Engineer: The target is a PAAR repeat-containing protein from Burkholderiaceae, possibly a single domain of it: MDRRFILKDDKTTHNGVVLDGIVGSSFDGRPLAYLGAPVSCHTCNTQGIIVSDGSPHTMSVMGKQVALENDLCQCKCEPLPKLVASQTMGSLTA

The starting binder is a nanobody: QVQLVESGGGLVQPGGSLRLSCAASGFTFSDYNMNWVRQPPGKGLEWVSDIFRKVNLKTYADSVEGRFTIIRDNDKKMVYLQMTSLKTEDTAVYYCARGPTTDTLGPNLELLAYEGQGTQVTVSS

This is the structural model for those sequences.
């Protein structure tokens, strides 16, 4: 199953925004997001972090694990929001 | 036989631009992450940038981010380093290096394979 890379400024299913990316990384000029990156959540008015959806994450960039589409925003929402990829060109088979 | 041939170096003033080229042969170029590293005078190797084998994903050292761009052309088996806003600190011999076939990017000099002689970049008033 192919899972697209998440980038800085990508959204969640709950209108959240990924606030940070991997310093020094560039996918068409935008930094990659990573597990642990901060995410604003406007539904529960908290700042969460990206966590794995429970599947393996094998890509490492600058020492950080790359976030993939459908990874979760750890915040106060129930169920947790899912990350939505803005791009269609880059993915990993997971 | 694996070959990497660097070119395009030269003498340039601070604030100037250069484009380095690396011609690759003797291996399946599109299977490998590719890197630029440099050796300043009297110093060890310093990782500069790499580019992923599958998609247009790149990483850069802090010292060059925003000024240098790595580019690959799998059809021509070429890697380029477009350098702008050059500083005297960028003076070094620049090497193209073959990286791993894995999904790992970033500074990891121990995983790199070097075959070329490098190309000299001198940034001086």

Where do they meet?

Analyst: The site combines strands and loops, chiefly target Phe5, Val23 to Asp28, Leu32, Thr58 to Met62 and Met89 to Ser91. Numbering is sequential along each chain, without an antibody scheme. Every structure and binding outcome here is computed rather than measured.

Engineer: What does L57N do? Binder Leu57 lies against target Phe27, Leu32 and Met59.

Analyst: It is predicted to impair binding severely, so the starting design remains the running best. The mutant cannot be placed reliably, probably because a polar amide suits this hydrophobic patch poorly.

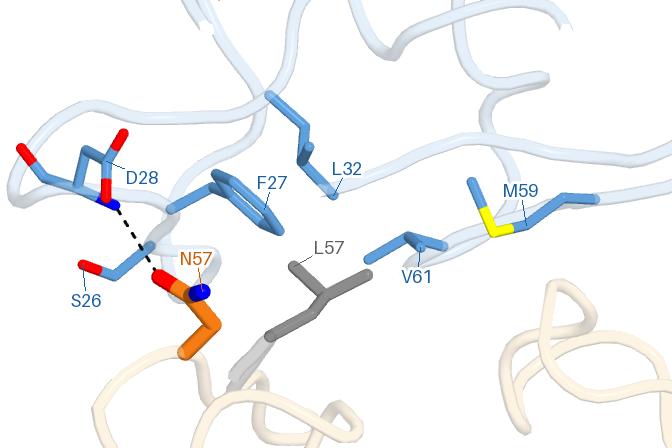
L57N near target Phe27, Leu32 and Met59, with the old side chain gray, the new one orange and target residues blue. The close-ups each come from a single predicted structure, whose polar contacts are dashed; the text goes by what most predictions agree on, which may be fewer bonds.

Engineer: And L105Y? Binder Leu105 touches target Val61 and forms backbone hydrogen bonds with target Ser60 and Met62.

Analyst: This too is predicted to impair binding greatly, leaving the complex uncertain. A bulky, rigid ring may not fit where the two backbones pair.

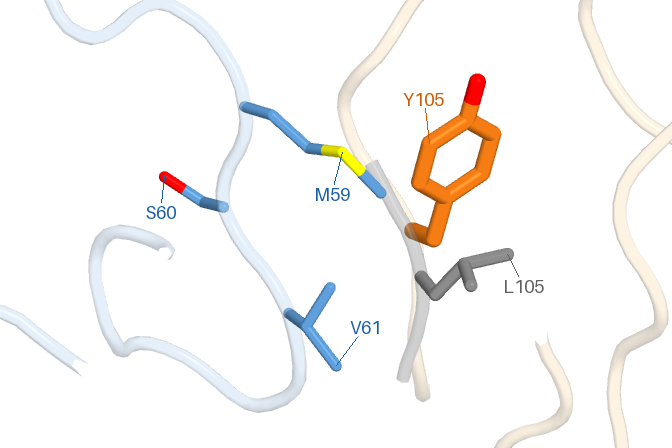
L105Y beside target Met59, Ser60 and Val61.

Engineer: What about N56R+L105M? It changes that same leucine along with binder Asn56, which hydrogen-bonds to target Asp28.

Analyst: The pair is predicted to improve binding and becomes the running best. Arg56 forms a salt bridge with target Asp28 and rests against target Phe27 and Met89. Met105 keeps the leucine's contacts and adds target Met59. Binder Phe52 and Leu57 gain target Phe5, while binder Val55 loses target Phe27 and Leu57 loses target Met59. Charge pairing and flexible packing may both help, but neither mutation can be credited alone.

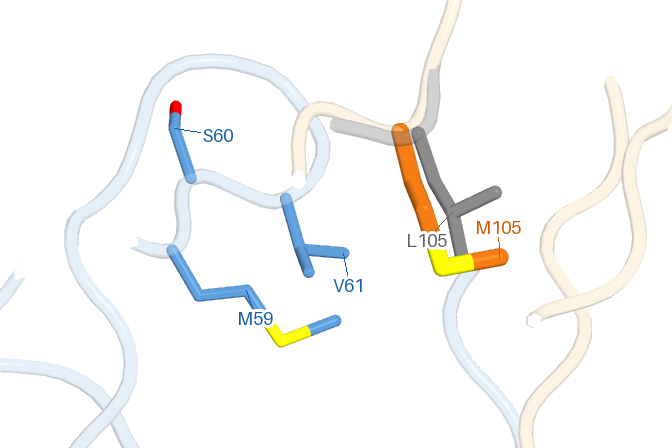
L105M beside target Met59, Ser60 and Val61.

Engineer: On that background, how does T59D fare? Binder Thr59 contacts target Ser25 and Met62.

Analyst: It is predicted to impair binding sharply. Aspartate touches the same residues, so the contacts do not explain the loss. Partly burying a charge beside methionine may be costly.

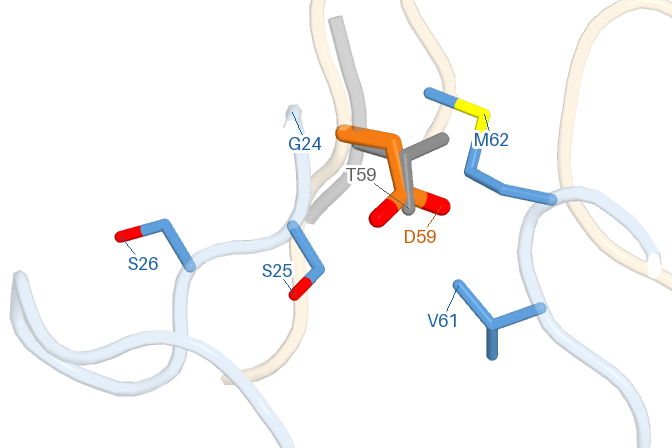
T59D near target Ser25 and Met62.

Engineer: And D103L? Binder Asp103 touches target Met59 and makes a backbone hydrogen bond to target Ser60.

Analyst: Predicted binding is essentially unchanged, so the running best keeps aspartate. Leucine preserves both interactions, and binder Arg56 adds packing against target Asp28. The backbone bond evidently does not need the acidic side chain.

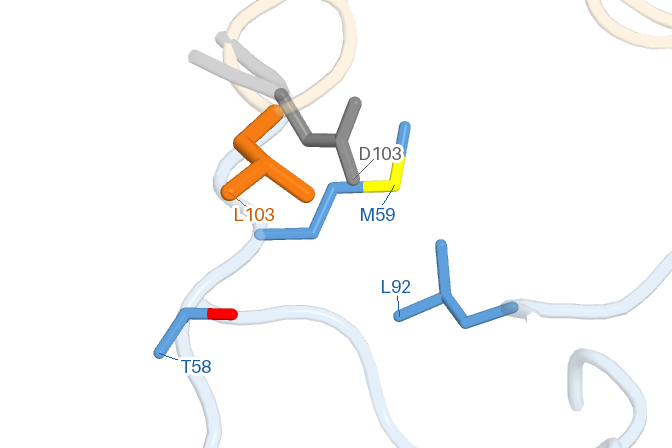
D103L near target Thr58, Met59 and Leu92.

Engineer: Binder Phe52 sits against target Phe5 and Met59. What happens with F52W?

Analyst: Tryptophan is predicted to improve binding and is carried forward. It has the same partners, and binder Arg56 gains packing against target Asp28. The larger ring may cover the hydrophobic surface more fully, though the contacts alone do not establish that.

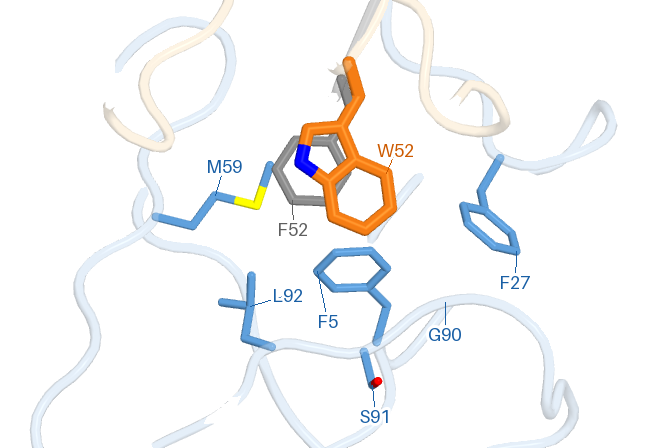
F52W near target Phe5, Met59 and Gly90.

Engineer: What of K58H? Binder Lys58 pairs its backbone with that of target Ser26.

Analyst: It is predicted to impair binding, and lysine stays. The hydrogen bond survives, and binder Arg56 even gains a backbone bond to target Asp28, so the contacts leave this result unexplained.

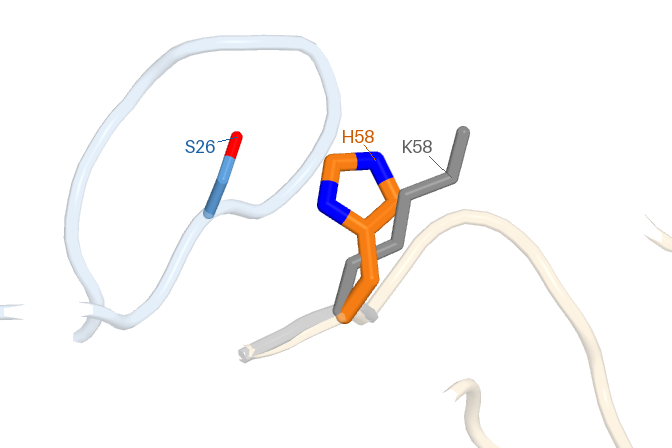
K58H beside target Ser26.

Engineer: In the running best, binder Leu57 touches target Phe5, Phe27, Leu32 and Met59. How does L57F do?

Analyst: It is predicted to impair binding badly, with no dependable arrangement of the chains. Phenylalanine is hydrophobic too, which suggests that size and shape also matter in this pocket.

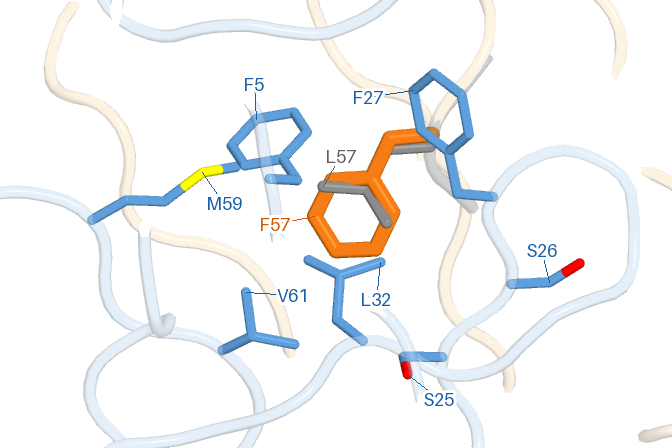
L57F among target Phe5, Phe27, Leu32 and Met59.

Engineer: And L57W, among those same neighbours?

Analyst: Again the mutation is predicted to impair binding severely. There are no trustworthy contacts to read, but the indole is probably too large for the space leucine fills.

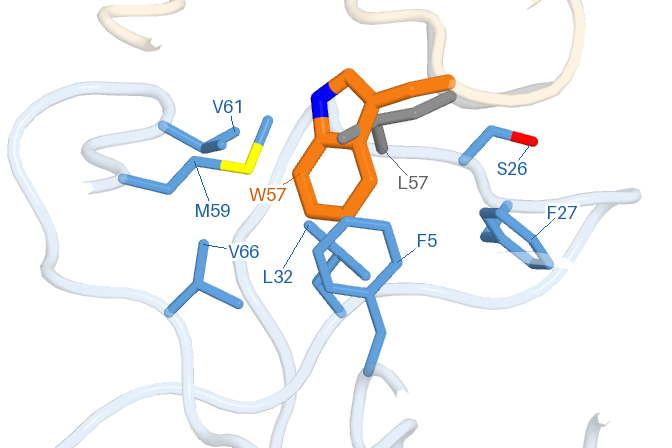
L57W laid onto the earlier design's pose, near target Phe5, Phe27, Leu32 and Met59.

Engineer: What does T59R do to the binder threonine lying against target Ser25 and Met62?

Analyst: Arginine is predicted to impair binding greatly, and the nanobody's placement becomes uncertain. Since both charges fare poorly, this position seems to prefer a small, neutral side chain.

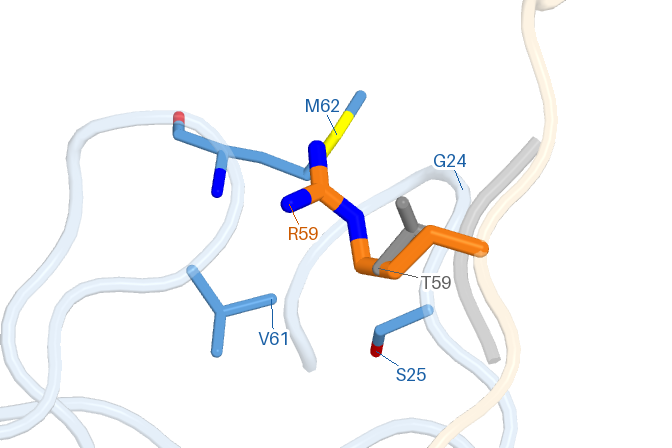
T59R laid onto the earlier design's pose, near target Ser25 and Met62.

Engineer: How about L57Y, in the pocket of target Phe5, Phe27, Leu32 and Met59?

Analyst: It is predicted to impair binding heavily and yields no convincing complex. Tyrosine probably shares the other rings' poor fit while also bringing a hydroxyl into a greasy site.

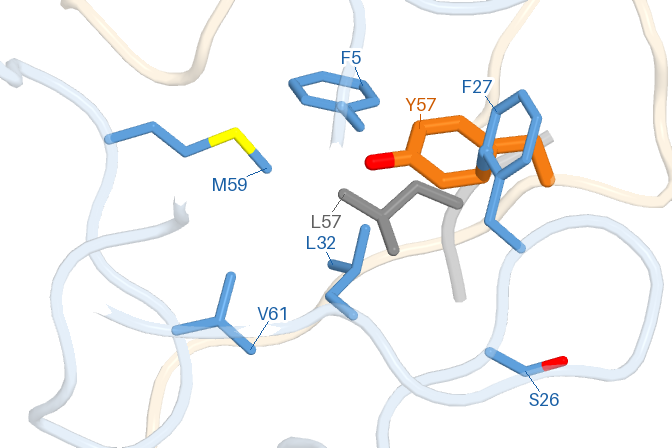
L57Y among target Phe5, Phe27, Leu32 and Met59.

Engineer: What does D103L do with binder Trp52 in place? Here binder Asp103 has only its backbone bond to target Ser60.

Analyst: Now it is predicted to improve binding, and it joins the running best. Leu103 keeps that bond and nestles against target Thr58 and Met59. Binder Arg56 gains a backbone bond to target Asp28, while Trp52 loses target Met59. Leucine may supply packing that aspartate no longer provides once Trp52 is present, so a neutral mutation can be worth revisiting in a new background.

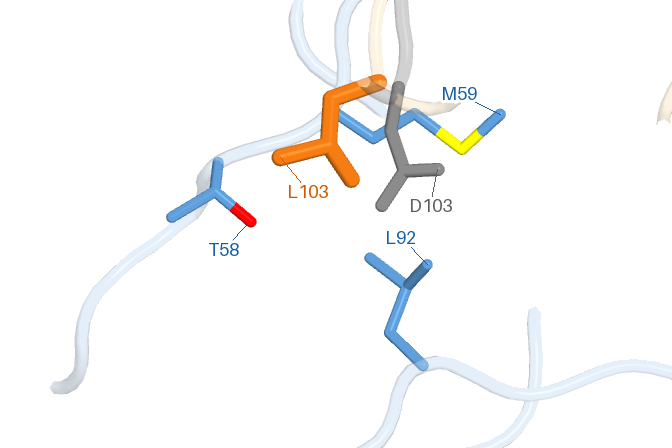
D103L beside target Thr58, Met59 and Leu92.

Engineer: And L57Q+T104Q? Binder Leu57 now contacts target Phe5, Phe27 and Leu32, while binder Thr104 only grazes target Ser60.

Analyst: Together they are predicted to impair binding severely, with no reliable docking. Losing the leucine is the likelier cause, given its other replacements, but T104Q is not tested alone.

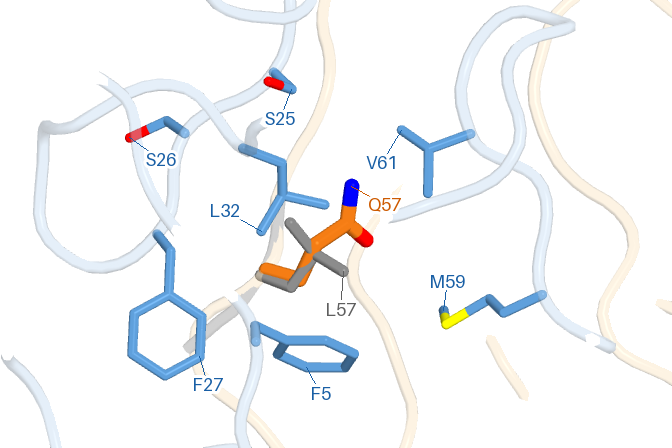
L57Q laid onto the earlier design's pose, near target Phe5, Phe27 and Leu32.

Engineer: What about R56V+L103Q? Binder Arg56 touches target Phe27, Asp28 and Met89, with a salt bridge and a backbone bond to Asp28. Binder Leu103 lies against target Thr58 and Met59.

Analyst: This mutant is predicted to impair binding. Val56 retains the backbone bond and the contacts with target Phe27 and Met89, but has no salt bridge. Gln103 still pairs with target Ser60 and trades its packing for a hydrogen bond to target Thr58. Either loss could be responsible.

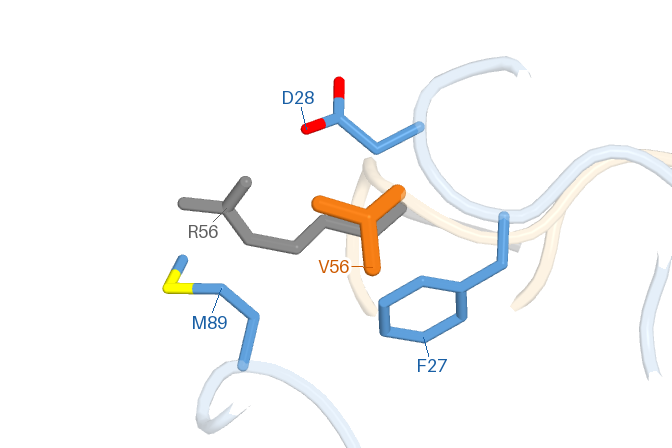
R56V near target Phe27, Asp28 and Met89.

Engineer: And W52L+R56V? That replaces the same arginine plus binder Trp52, which now rests on target Phe5 and Gly90.

Analyst: The combination is predicted to impair binding greatly. Leu52 contacts target Met59 instead, and Val56 merely brushes target Ser26, Phe27 and Asp28. Binder Leu57 swaps target Phe5 for Met59, binder Leu103 loses target Thr58, and binder Met105 loses target Met59. Shrinking two large side chains seems to loosen the wider interface.

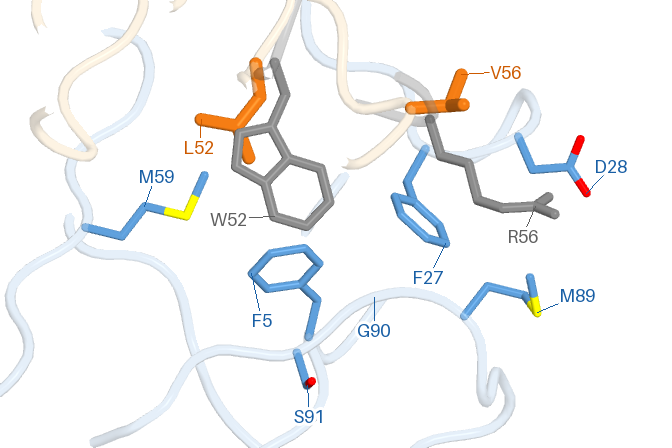
W52L+R56V near target Phe5, Phe27, Asp28, Met59 and Gly90.

Engineer: How does R56D+M105Y fare? Binder Arg56 bridges to target Asp28, and binder Met105 touches target Met59 and Val61 while bonding to the Ser60 and Met62 backbone.

Analyst: It is predicted to impair binding drastically, and no credible complex emerges. Asp56 may repel target Asp28, and tyrosine at binder position 105 is already unfavorable in the starting design, so both could contribute.

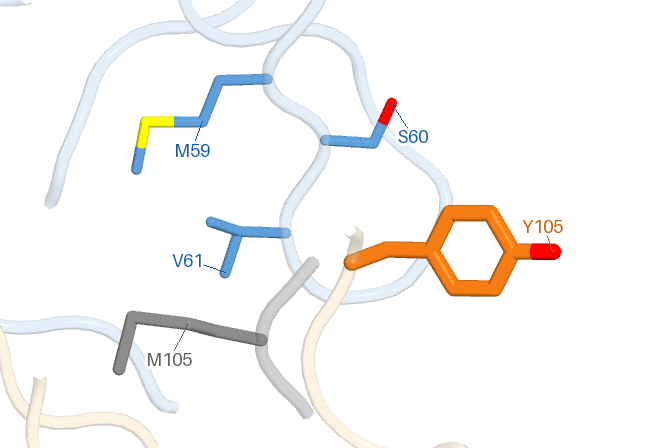
M105Y beside target Met59, Ser60 and Val61.

Engineer: What of W52Q+R56V, replacing the binder's ring on target Phe5 and Gly90 and its charged partner for target Asp28?

Analyst: These are predicted to impair binding strongly. Gln52 scarcely reaches target Met59, and Val56 touches target Phe27 and Asp28 without bonding to them. Binder Leu57 loses target Phe5, and binder Leu103 loses target Met59. Lost aromatic packing and lost charge pairing plausibly add up.

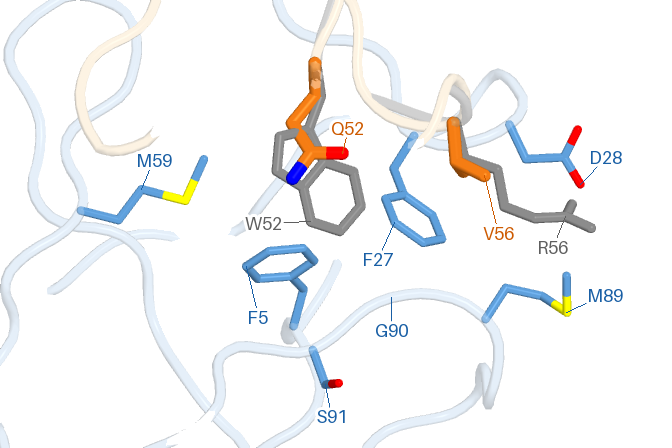
W52Q+R56V near target Phe5, Phe27, Asp28, Met59 and Gly90.

Engineer: And W52Y alone, at that same contact with target Phe5 and Gly90?

Analyst: Tyrosine is predicted to impair binding, so tryptophan stays. Tyr52 keeps target Phe5 but exchanges Gly90 for Met59, and binder Leu103 loses target Thr58. A single ring probably spans this surface less well.

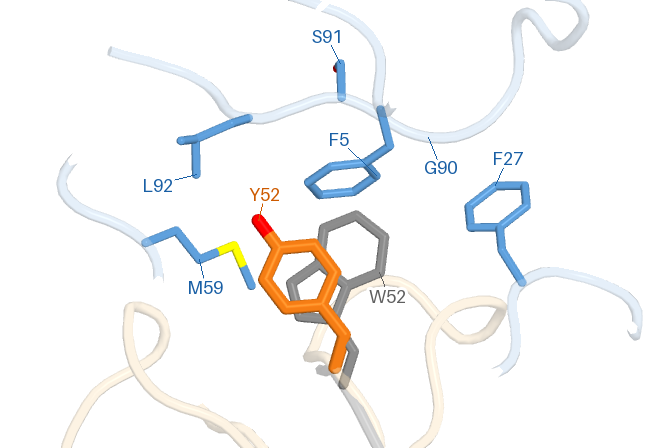
W52Y near target Phe5, Met59 and Gly90.

Engineer: Which design is best overall?

Analyst: The one carrying F52W+N56R+D103L+L105M, which together are predicted to improve binding greatly over the start, with a confidently modelled interface: QVQLVESGGGLVQPGGSLRLSCAASGFTFSDYNMNWVRQPPGKGLEWVSDIWRKVRLKTYADSVEGRFTIIRDNDKKMVYLQMTSLKTEDTAVYYCARGPTTLTMGPNLELLAYEGQGTQVTVSS

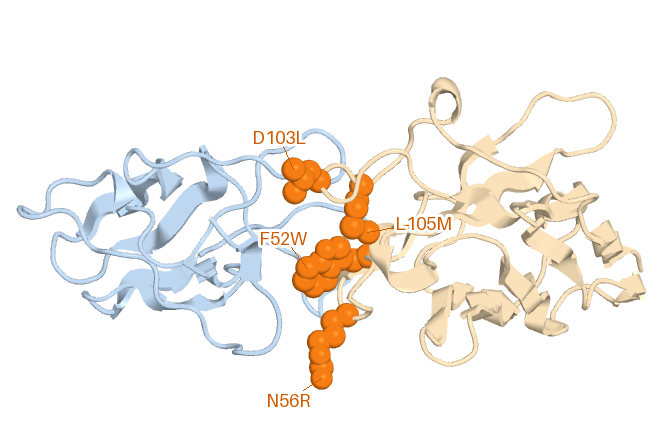
The final complex, with the target pale blue, the binder pale orange and the side chains that differ from the start as orange spheres.

Engineer: So what does this target want from a binder?

Analyst: The predictions favor well-fitted hydrophobic side chains held between two stretches of backbone pairing. Binder Arg56, Lys58 and Tyr60 bond to target Asp28, Ser26 and Gly24, while binder Leu103 bonds to target Ser60 and binder Met105 to target Ser60 and Met62. Binder Trp47, Thr59 and Pro107 gather around target Met62.

On the binder, they favor leucine at 57 for target Phe5, Phe27 and Leu32, a broad tryptophan at 52, a small neutral threonine at 59 and, alongside Trp52, leucine at 103. Arginine at 56, facing target Asp28, and flexible methionine at 105 are favored as a pair. They argue against aromatic or polar replacements at 57, either charge at 59, histidine at 58, tyrosine at 105 and smaller side chains at 52.